The problem at this site is how to grip a largely helical surface on which greasy side chains lie among charged and polar ones. A binder has to cover the former without stranding the latter away from water. The target is an HTH cro/C1-type domain-containing protein from Proteus, possibly just one domain of it, and the binder is an antibody Fv. All structures and outcomes here come from computation, and no affinity has been measured.

Target sequence: MKNKKKKIDIKIGHFIRQRRLVLGLNGKDLAEKLNLSQQQISRYERGECSFSFYTLILFLKALDEDINNYIKCFDFESYLNN

Starting Fv: VH: QVQLQESGPGLVKPSETLSLTCTVSGSSLSSYSWHWVRQPPGKGLEGLGVIGIRGNATYNSALMSRVTISKDNSKSQVSLKMSSLTAADTAVYYCARQSRSLDFDVWGQGTTVTVSS VL: DIQMTQSPSSLSASLGDRVTISCSASQGIYGFVNWYQQKPDGTVKLLIYYAYNLHSGVPSRFSGSGSGTDYTLTISSLQPEDIATYYCQQSYNEVPTFGGGTKLEIK

Here is the predicted structure of the unmutated complex.
């Protein structure tokens, strides 16, 4: 359980970071959009914080992402079977 | 339908600067990141760098001193410049669109560049 | 930099065979692996993204698997049009790197 949760948090955080970089946003820009600190953004992106569903939706919206594209990007069934 | 077409000189001399252009149709440059990838004869694919949505560029660390990627949204063009050419830079050069899934979902046909005296 | 080691470098198989191609990363990449097909004429197409997901229009005989550092592309029943060179690519870093390629030929 703990190792699977850590891997999921890292994968999601890394996706968030890559999308932020693709959009040309620095950590401050994303922090302002989400009303979070830059330190909190960094922690999420490194997988040091677990995303609540609500927080994840806010991140995806701030990064101009559709939740459906996010689901396709992460094969949750594969994670559950490994 | 999205199409990418590379163009530029086919033959370039050593020590000169290569200039290539990727012309994009059917897609906005400002909605995606754009990559340059090359393939030397008989060898594999090597990523050169990426230009992001806001015009920020990141380069392959082995080549970053010689490579510049830029874009012109109004002309729908992504450009590659590579200085100080040698014979090792002979390759087919591709441009590619990076999808939201971070894969390259659309590729150009490639353009052959030969670096020879 | 993340090094992608692809094996075998070439492969010869019969029509209808099950073919597997392996790709190993120098560190864990959490499924950030894509697979591409390059036809003999140089045309490159996406097959699989995020290790497991079939790109639109790709035949269902193609599939991806793996985790951690080790990933596999499988063709369940080899067809004549599958003559190509196959590349894995890590998309974990901002500037991705490719495996060395696997040239697939039909006996």
């Amino acid at each position: 359980m703990k190792n699977k949760k850590k891997k999921i948090d890292i994968k999601i955080g890394h996706f968030i970071r890559q999308r932020r970089l693709v959009l040309g946003l620095n950590g401050k820009d994303l922090a302002e959009k989400l009303n979070l600190s830059q330190q909190q953004i960094s922690r999420y992106e490194r997988g040091e914080c677990s995303f609540s569903f609500y927080t994840l939706i806010l991140f995806l919206k701030a990064l101009d992402e559709d939740i459906n594209n996010y689901i396709k990007c992460f094969d949750f069934e594969s994670y559950l079977n490994n | 339908q999205v199409q990418l077409q590379e163009s530029g000189p086919g033959l370039v001399k050593p020590s000169e600067t290569l200039s290539l252009t990727c012309t994009v149709s059917g897609s906005s440059l400002s909605s995606y990141s754009w990559h340059w990838v090359r393939q030397p004869p008989g060898k594999g694919l090597e990523g050169l760098g990426v230009i992001g949505i806001r015009g920020n560029a990141t380069y392959n660390s082995a080549l970053m001193s010689r490579v510049t990627i830029s874009k012109d949204n109004s002309k729908s063009q992504v450009s590659l410049k590579m200085s100080s050419l040698t014979a090792a830079d002979t390759a087919v050069y591709y441009c590619a669109r990076q999808s939201r899934s971070l894969d390259f979902d659309v590729w150009g046909q490639g353009t052959t560049v030969t670096v020879s005296s | 930099d993340i090094q992608m080691t692809q094996s075998p470098s070439s492969l010869s198989a019969s029509l209808g065979d099950r073919v597997t191609i392996s790709c190993s990363a120098s560190q864990g990449i959490y499924g950030f692996v894509n697979w591409y097909q390059q036809k003999p004429d140089g045309t490159v197409k996406l097959l699989i993204y995020y290790a497991y997901n079939l790109h639109s229009g790709v035949p269902s005989r193609f599939s991806g698997s793996g985790s951690g550092t080790d990933y596999t592309l499988t063709i369940s029943s080899l067809q004549p049009e599958d003559i190509a060179t196959y590349y894995c690519q890590q998309s974990y870093n901002e500037v991705p790197t490719f495996g060395g390629g696997t040239k697939l030929e039909i006996k």

Numbering is sequential along each chain. Binder residues carry VH or VL, and the others belong to the target. In the starting model, VL lies along the helix bearing I10, H14 and Q18. CDR-H2 meets the end of that helix around V22 and L23, and CDR-H3 reaches D64 and E65. This design is the first running best.

When you put VL Y92H into the binder, predicted affinity for the target falls. The CDR-L3 tyrosine rests against H14, while its backbone hydrogen-bonds to H14 and Q18. Histidine offers a smaller, more polar ring, but the candidate has no reliable pose to show which interaction suffers.

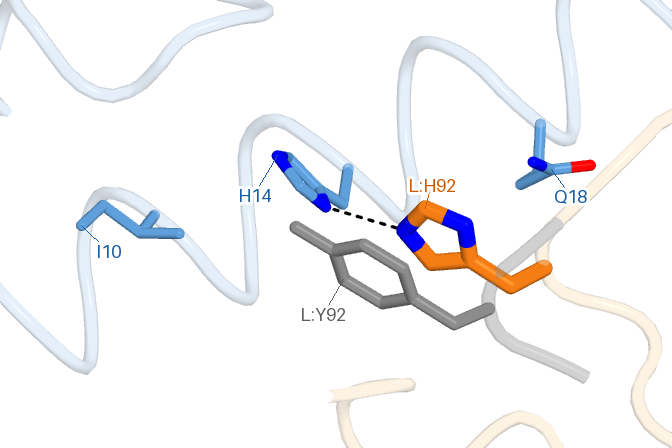
VL Y92H near I10, H14 and Q18, with the old side chain gray, the new one orange and target residues blue. In every panel, a dashed line is a polar contact in that particular model; some don't hold up in repeat predictions, and the text doesn't count them.

With VL Y30D in place, the target is predicted to be engaged less well than by the running best. This CDR-L1 tyrosine covers I10. The aspartate variant cannot be placed with confidence, though a short carboxylate is plausibly a poor partner for isoleucine, even with lysines nearby.

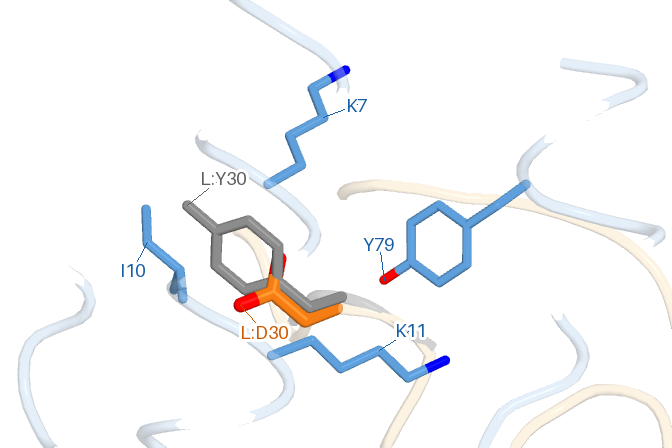
VL Y30D, laid onto the earlier pose, with K7, I10, K11 and Y79.

Against the target, VH R54F makes for a worse binder in the model. The CDR-H2 arginine lies against L23 and L25 and hydrogen-bonds to the L23 backbone. Phenylalanine could suit the leucines but cannot donate that bond. That may be the cost, although its pose is uncertain.

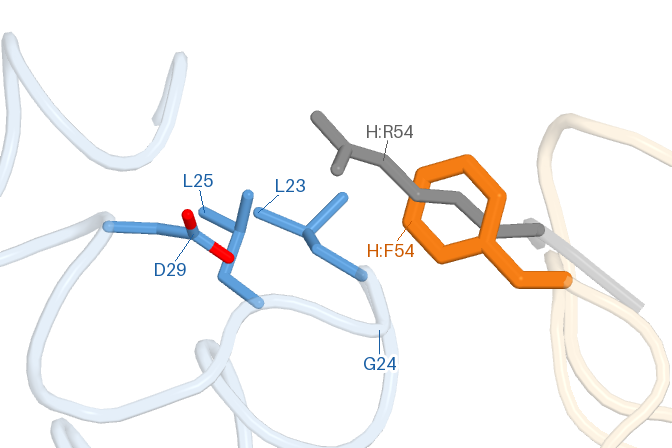
VH R54F beside L23, G24, L25 and D29.

Consider VL Y92G, which is expected to worsen binding. Glycine could in principle keep the backbone bonds to H14 and Q18, but it removes the ring on H14 and loosens the loop. No trustworthy pose emerges to separate these effects.

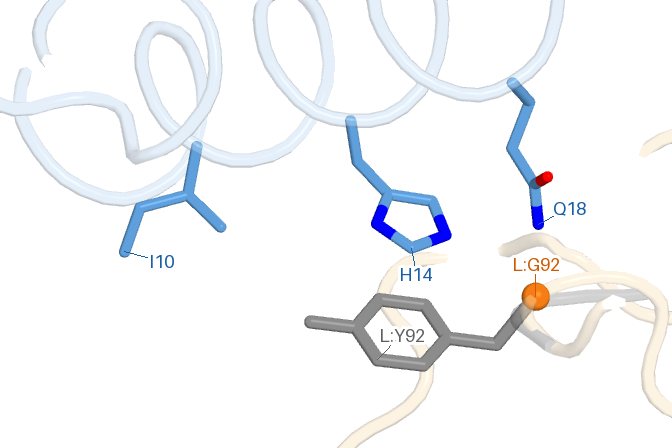
VL Y92G, superposed on the earlier pose, with I10, H14 and Q18.

Introducing VH S33D lowers the predicted affinity. The CDR-H1 serine only grazes V22, and the model settles on no convincing arrangement for the aspartate variant. I suspect that a charge beside the valine loses water without gaining a partner.

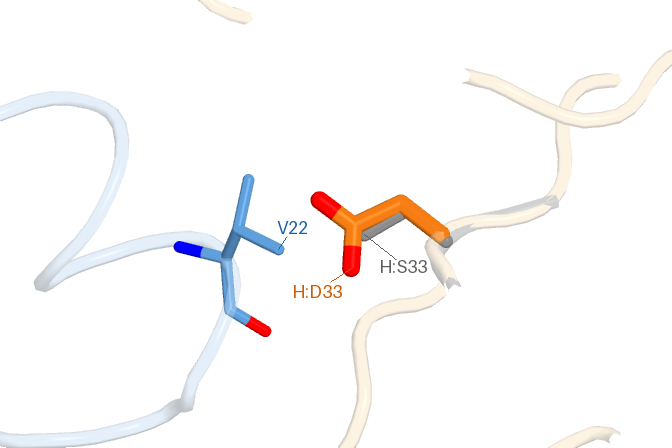
VH S33D near V22, laid onto the earlier pose.

The VH I53V variant's affinity is estimated to be higher than that of the running best. The isoleucine, in CDR-H2, leans on V22 and L23 and makes a main-chain hydrogen bond with V22. Valine keeps the bond and the L23 contact but gives up the packing on V22. The contacts do not explain the gain, though a shorter side chain may let the loop sit more easily. VH V53 is carried forward.

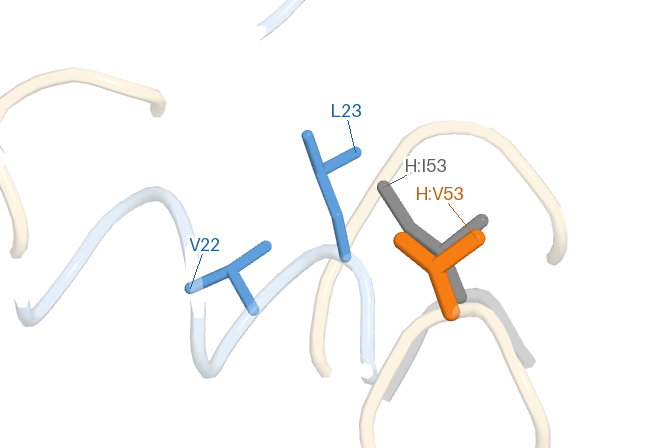
VH I53V with V22 and L23.

When you put VL F32M into this new running best, predicted affinity drops sharply. The CDR-L1 phenylalanine sits against H14, whereas the methionine variant has no dependable pose. Since both residues are hydrophobic, the flat, rigid shape of the ring is probably what matters.

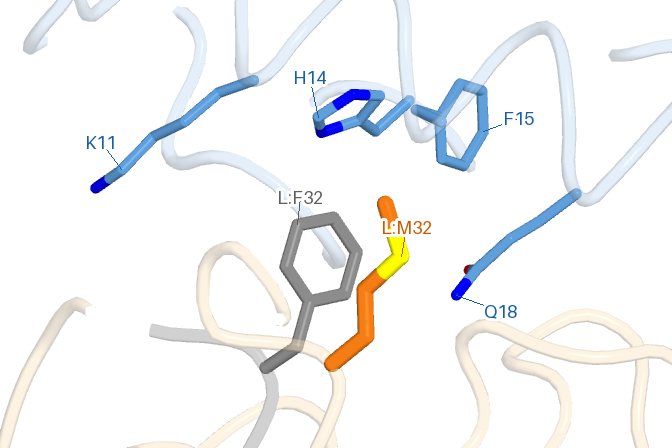
VL F32M among K11, H14, F15 and Q18.

With VH S101E in place, modelled engagement is far worse than for the running best. The CDR-H3 serine just brushes C73. Glutamate brings length and charge to a spot that may have room for neither, but the candidate's pose is too uncertain to say.

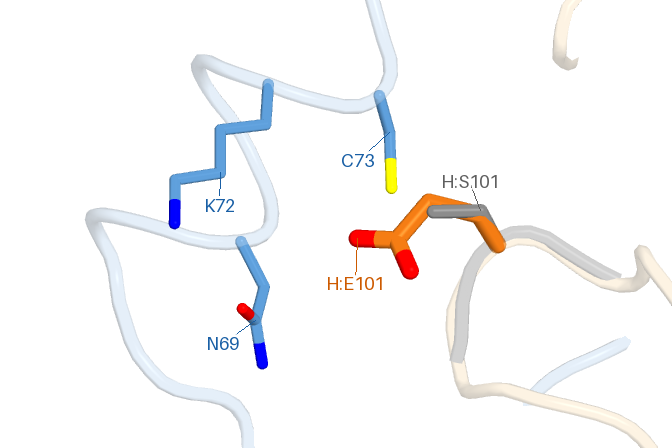
VH S101E, overlaid on the earlier pose, with N69, K72 and C73.

Against the target, VH S33A makes for a much better binder by prediction. Where serine was only marginally in contact with V22, alanine packs against it. Taken with the aspartate result, this suggests that the valine favors a small, nonpolar neighbor with no need for water. VH A33 joins VH V53 in the running best.

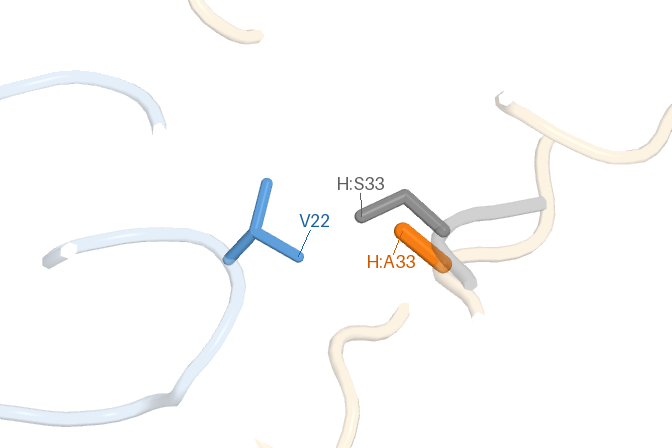
VH S33A next to V22.

Consider VL Y30H, which tends to weaken computed binding. In the running best the tyrosine spans I10 and K11, while histidine reaches only I10. Both replacements tried here are smaller and more polar than tyrosine, so broad coverage of this part of the helix appears to count.

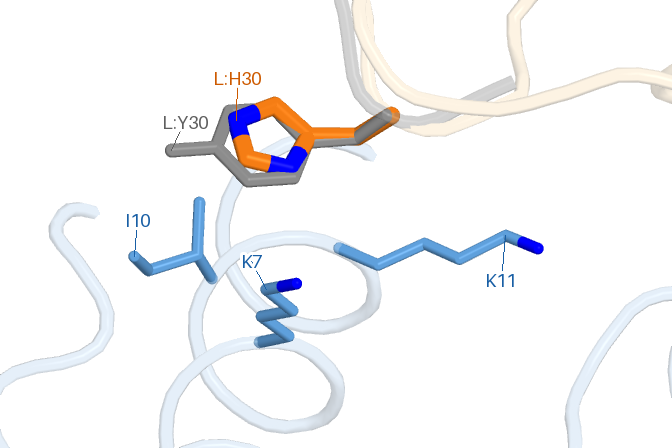
VL Y30H with K7, I10 and K11.

Introducing VL N93G reduces the binder's expected affinity. The CDR-L3 asparagine now makes only glancing contact with Q18, and glycine is similarly peripheral to H14 and Q18. So small a change in contacts explains little, though added flexibility next to VL Y92 could be responsible.

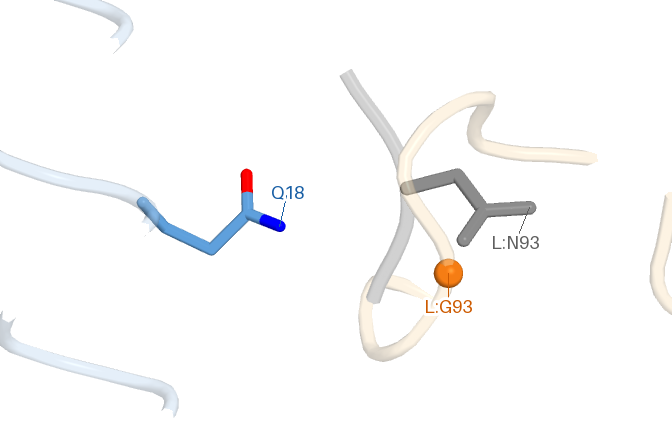
VL N93G beside Q18.

The VH R100T variant's affinity is estimated to be far below that of the running best. This CDR-H3 arginine forms a salt bridge with E65 and hydrogen-bonds to the D64 backbone, despite the like charge of R19 close by. Threonine merely rests against R19, while VH R54 picks up contacts with G24 and L25. Those contacts and the relief of repulsion apparently cannot repay the lost polar anchor.

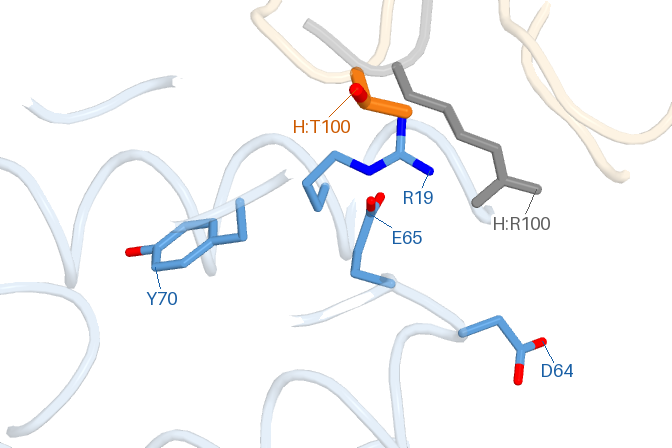
VH R100T with R19, D64, E65 and Y70.

When you put VH Q98R into the binder, computed affinity falls steeply. The CDR-H3 glutamine scarcely reaches V22. Arginine hydrogen-bonds to its backbone, but the whole pose shifts. VH R54 gains a salt bridge with D29, VH L102 meets V22, and VL Y30 meets F15. Meanwhile VH A33 comes off V22, and VH V53 loses both its main-chain bond to V22 and its contact with L23. The new interactions seem a poor trade for that close fit at the end of the helix.

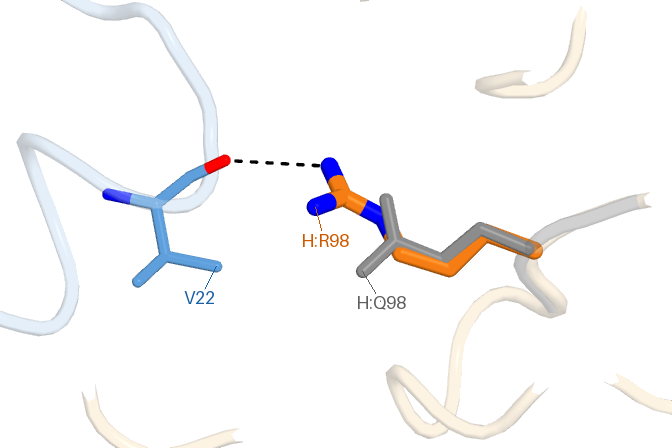
VH Q98R near V22, with the old binder laid onto the new pose.

With VL E94Q in place, the target is predicted to be engaged better than by the running best. The CDR-L3 glutamate simply lies against L21. Glutamine keeps that contact and hydrogen-bonds to both the side chain and the backbone of Q18, and VL Y30 also gains K7. The likely advantage is that an amide can donate hydrogen bonds, as a carboxylate cannot, and puts no charge beside the leucine. VL Q94 is carried forward.

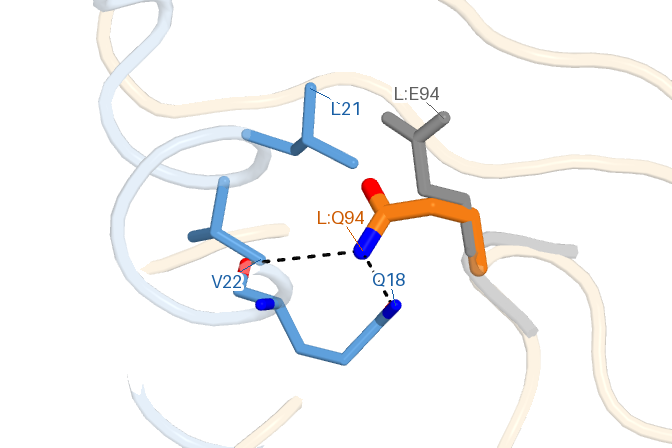
VL E94Q with Q18, L21 and V22.

Against the target, VL Y92H on this updated background makes for a far worse binder in the model. Histidine preserves the tyrosine's backbone bonds to H14 and Q18 and its packing on H14, although VL Y30 slips off K7. These contacts hardly account for so large a loss. Still, every replacement tried here points to a preference for the larger ring.

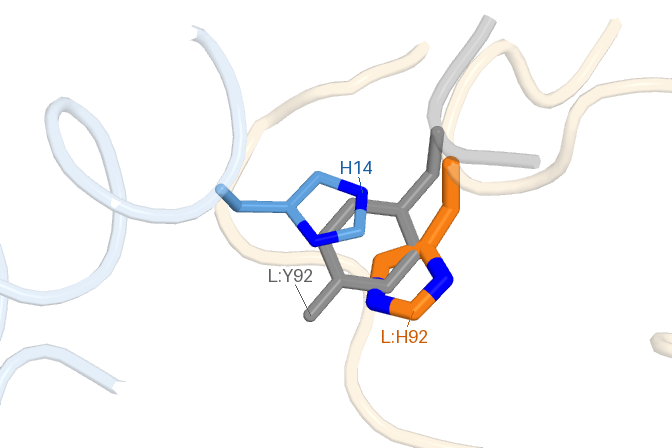
VL Y92H against H14.

Consider VL Y52L, which leaves predicted binding about where it was. The CDR-L2 tyrosine rests on D75, and leucine only skims it, so this contact seems dispensable. VL Y30 loses K7 here too, which argues against blaming that loss for the previous result. The running best keeps its tyrosine.

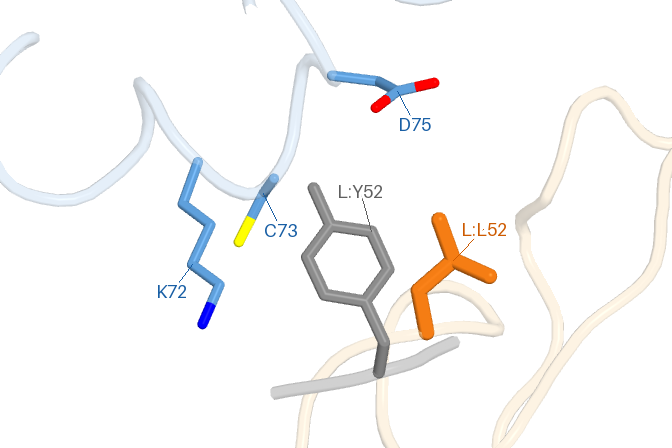
VL Y52L near K72, C73 and D75.

The best design overall carries VH S33A/I53V and VL E94Q. It is predicted to bind far better than the starting Fv, with moderate confidence in the modelled interface.

Final Fv: VH: QVQLQESGPGLVKPSETLSLTCTVSGSSLSSYAWHWVRQPPGKGLEGLGVIGVRGNATYNSALMSRVTISKDNSKSQVSLKMSSLTAADTAVYYCARQSRSLDFDVWGQGTTVTVSS VL: DIQMTQSPSSLSASLGDRVTISCSASQGIYGFVNWYQQKPDGTVKLLIYYAYNLHSGVPSRFSGSGSGTDYTLTISSLQPEDIATYYCQQSYNQVPTFGGGTKLEIK

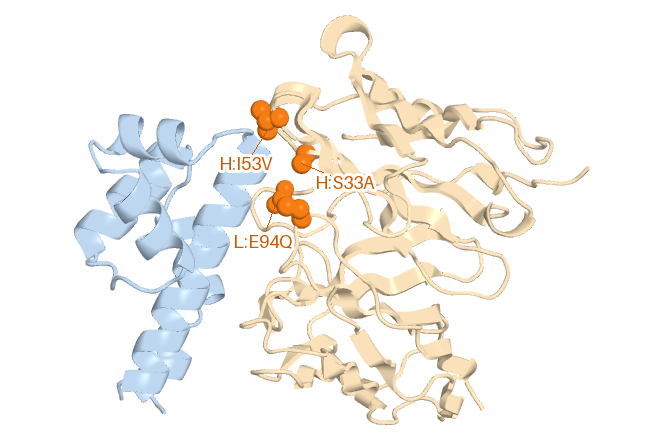
The final complex, with the target pale blue, the binder pale orange and the side chains that differ from the start as orange spheres.

The predictions favor a binder that lays large aromatic rings along the helix: tyrosine at VL 30 over I10 and K11, phenylalanine at VL 32 over K11, H14 and F15, and tyrosine at VL 92 against H14, with its backbone bonded to H14 and Q18. Beside Q18 and L21 they favor a neutral amide at VL 94. Around V22 and L23 they prefer compact nonpolar residues, alanine at VH 33 and valine at VH 53, with the main-chain bond to V22 intact. Arginine at VH 100 anchors the binder to D64 and E65. Arginine is also preferred to phenylalanine at VH 54, although only its packing on L23 persists in the final model. VL Y50 on F15 and C73 and VH L102 on F15 and Q18 add to the interface but are untested, while VL 52 tolerates leucine.

The changes to avoid, on these predictions, are shrinking the rings at VL 30, 32 and 92, putting glycine into CDR-L3, placing acids at VL 30, VH 33 or VH 101, and adding bulk at VH 98 that disturbs the fit around V22.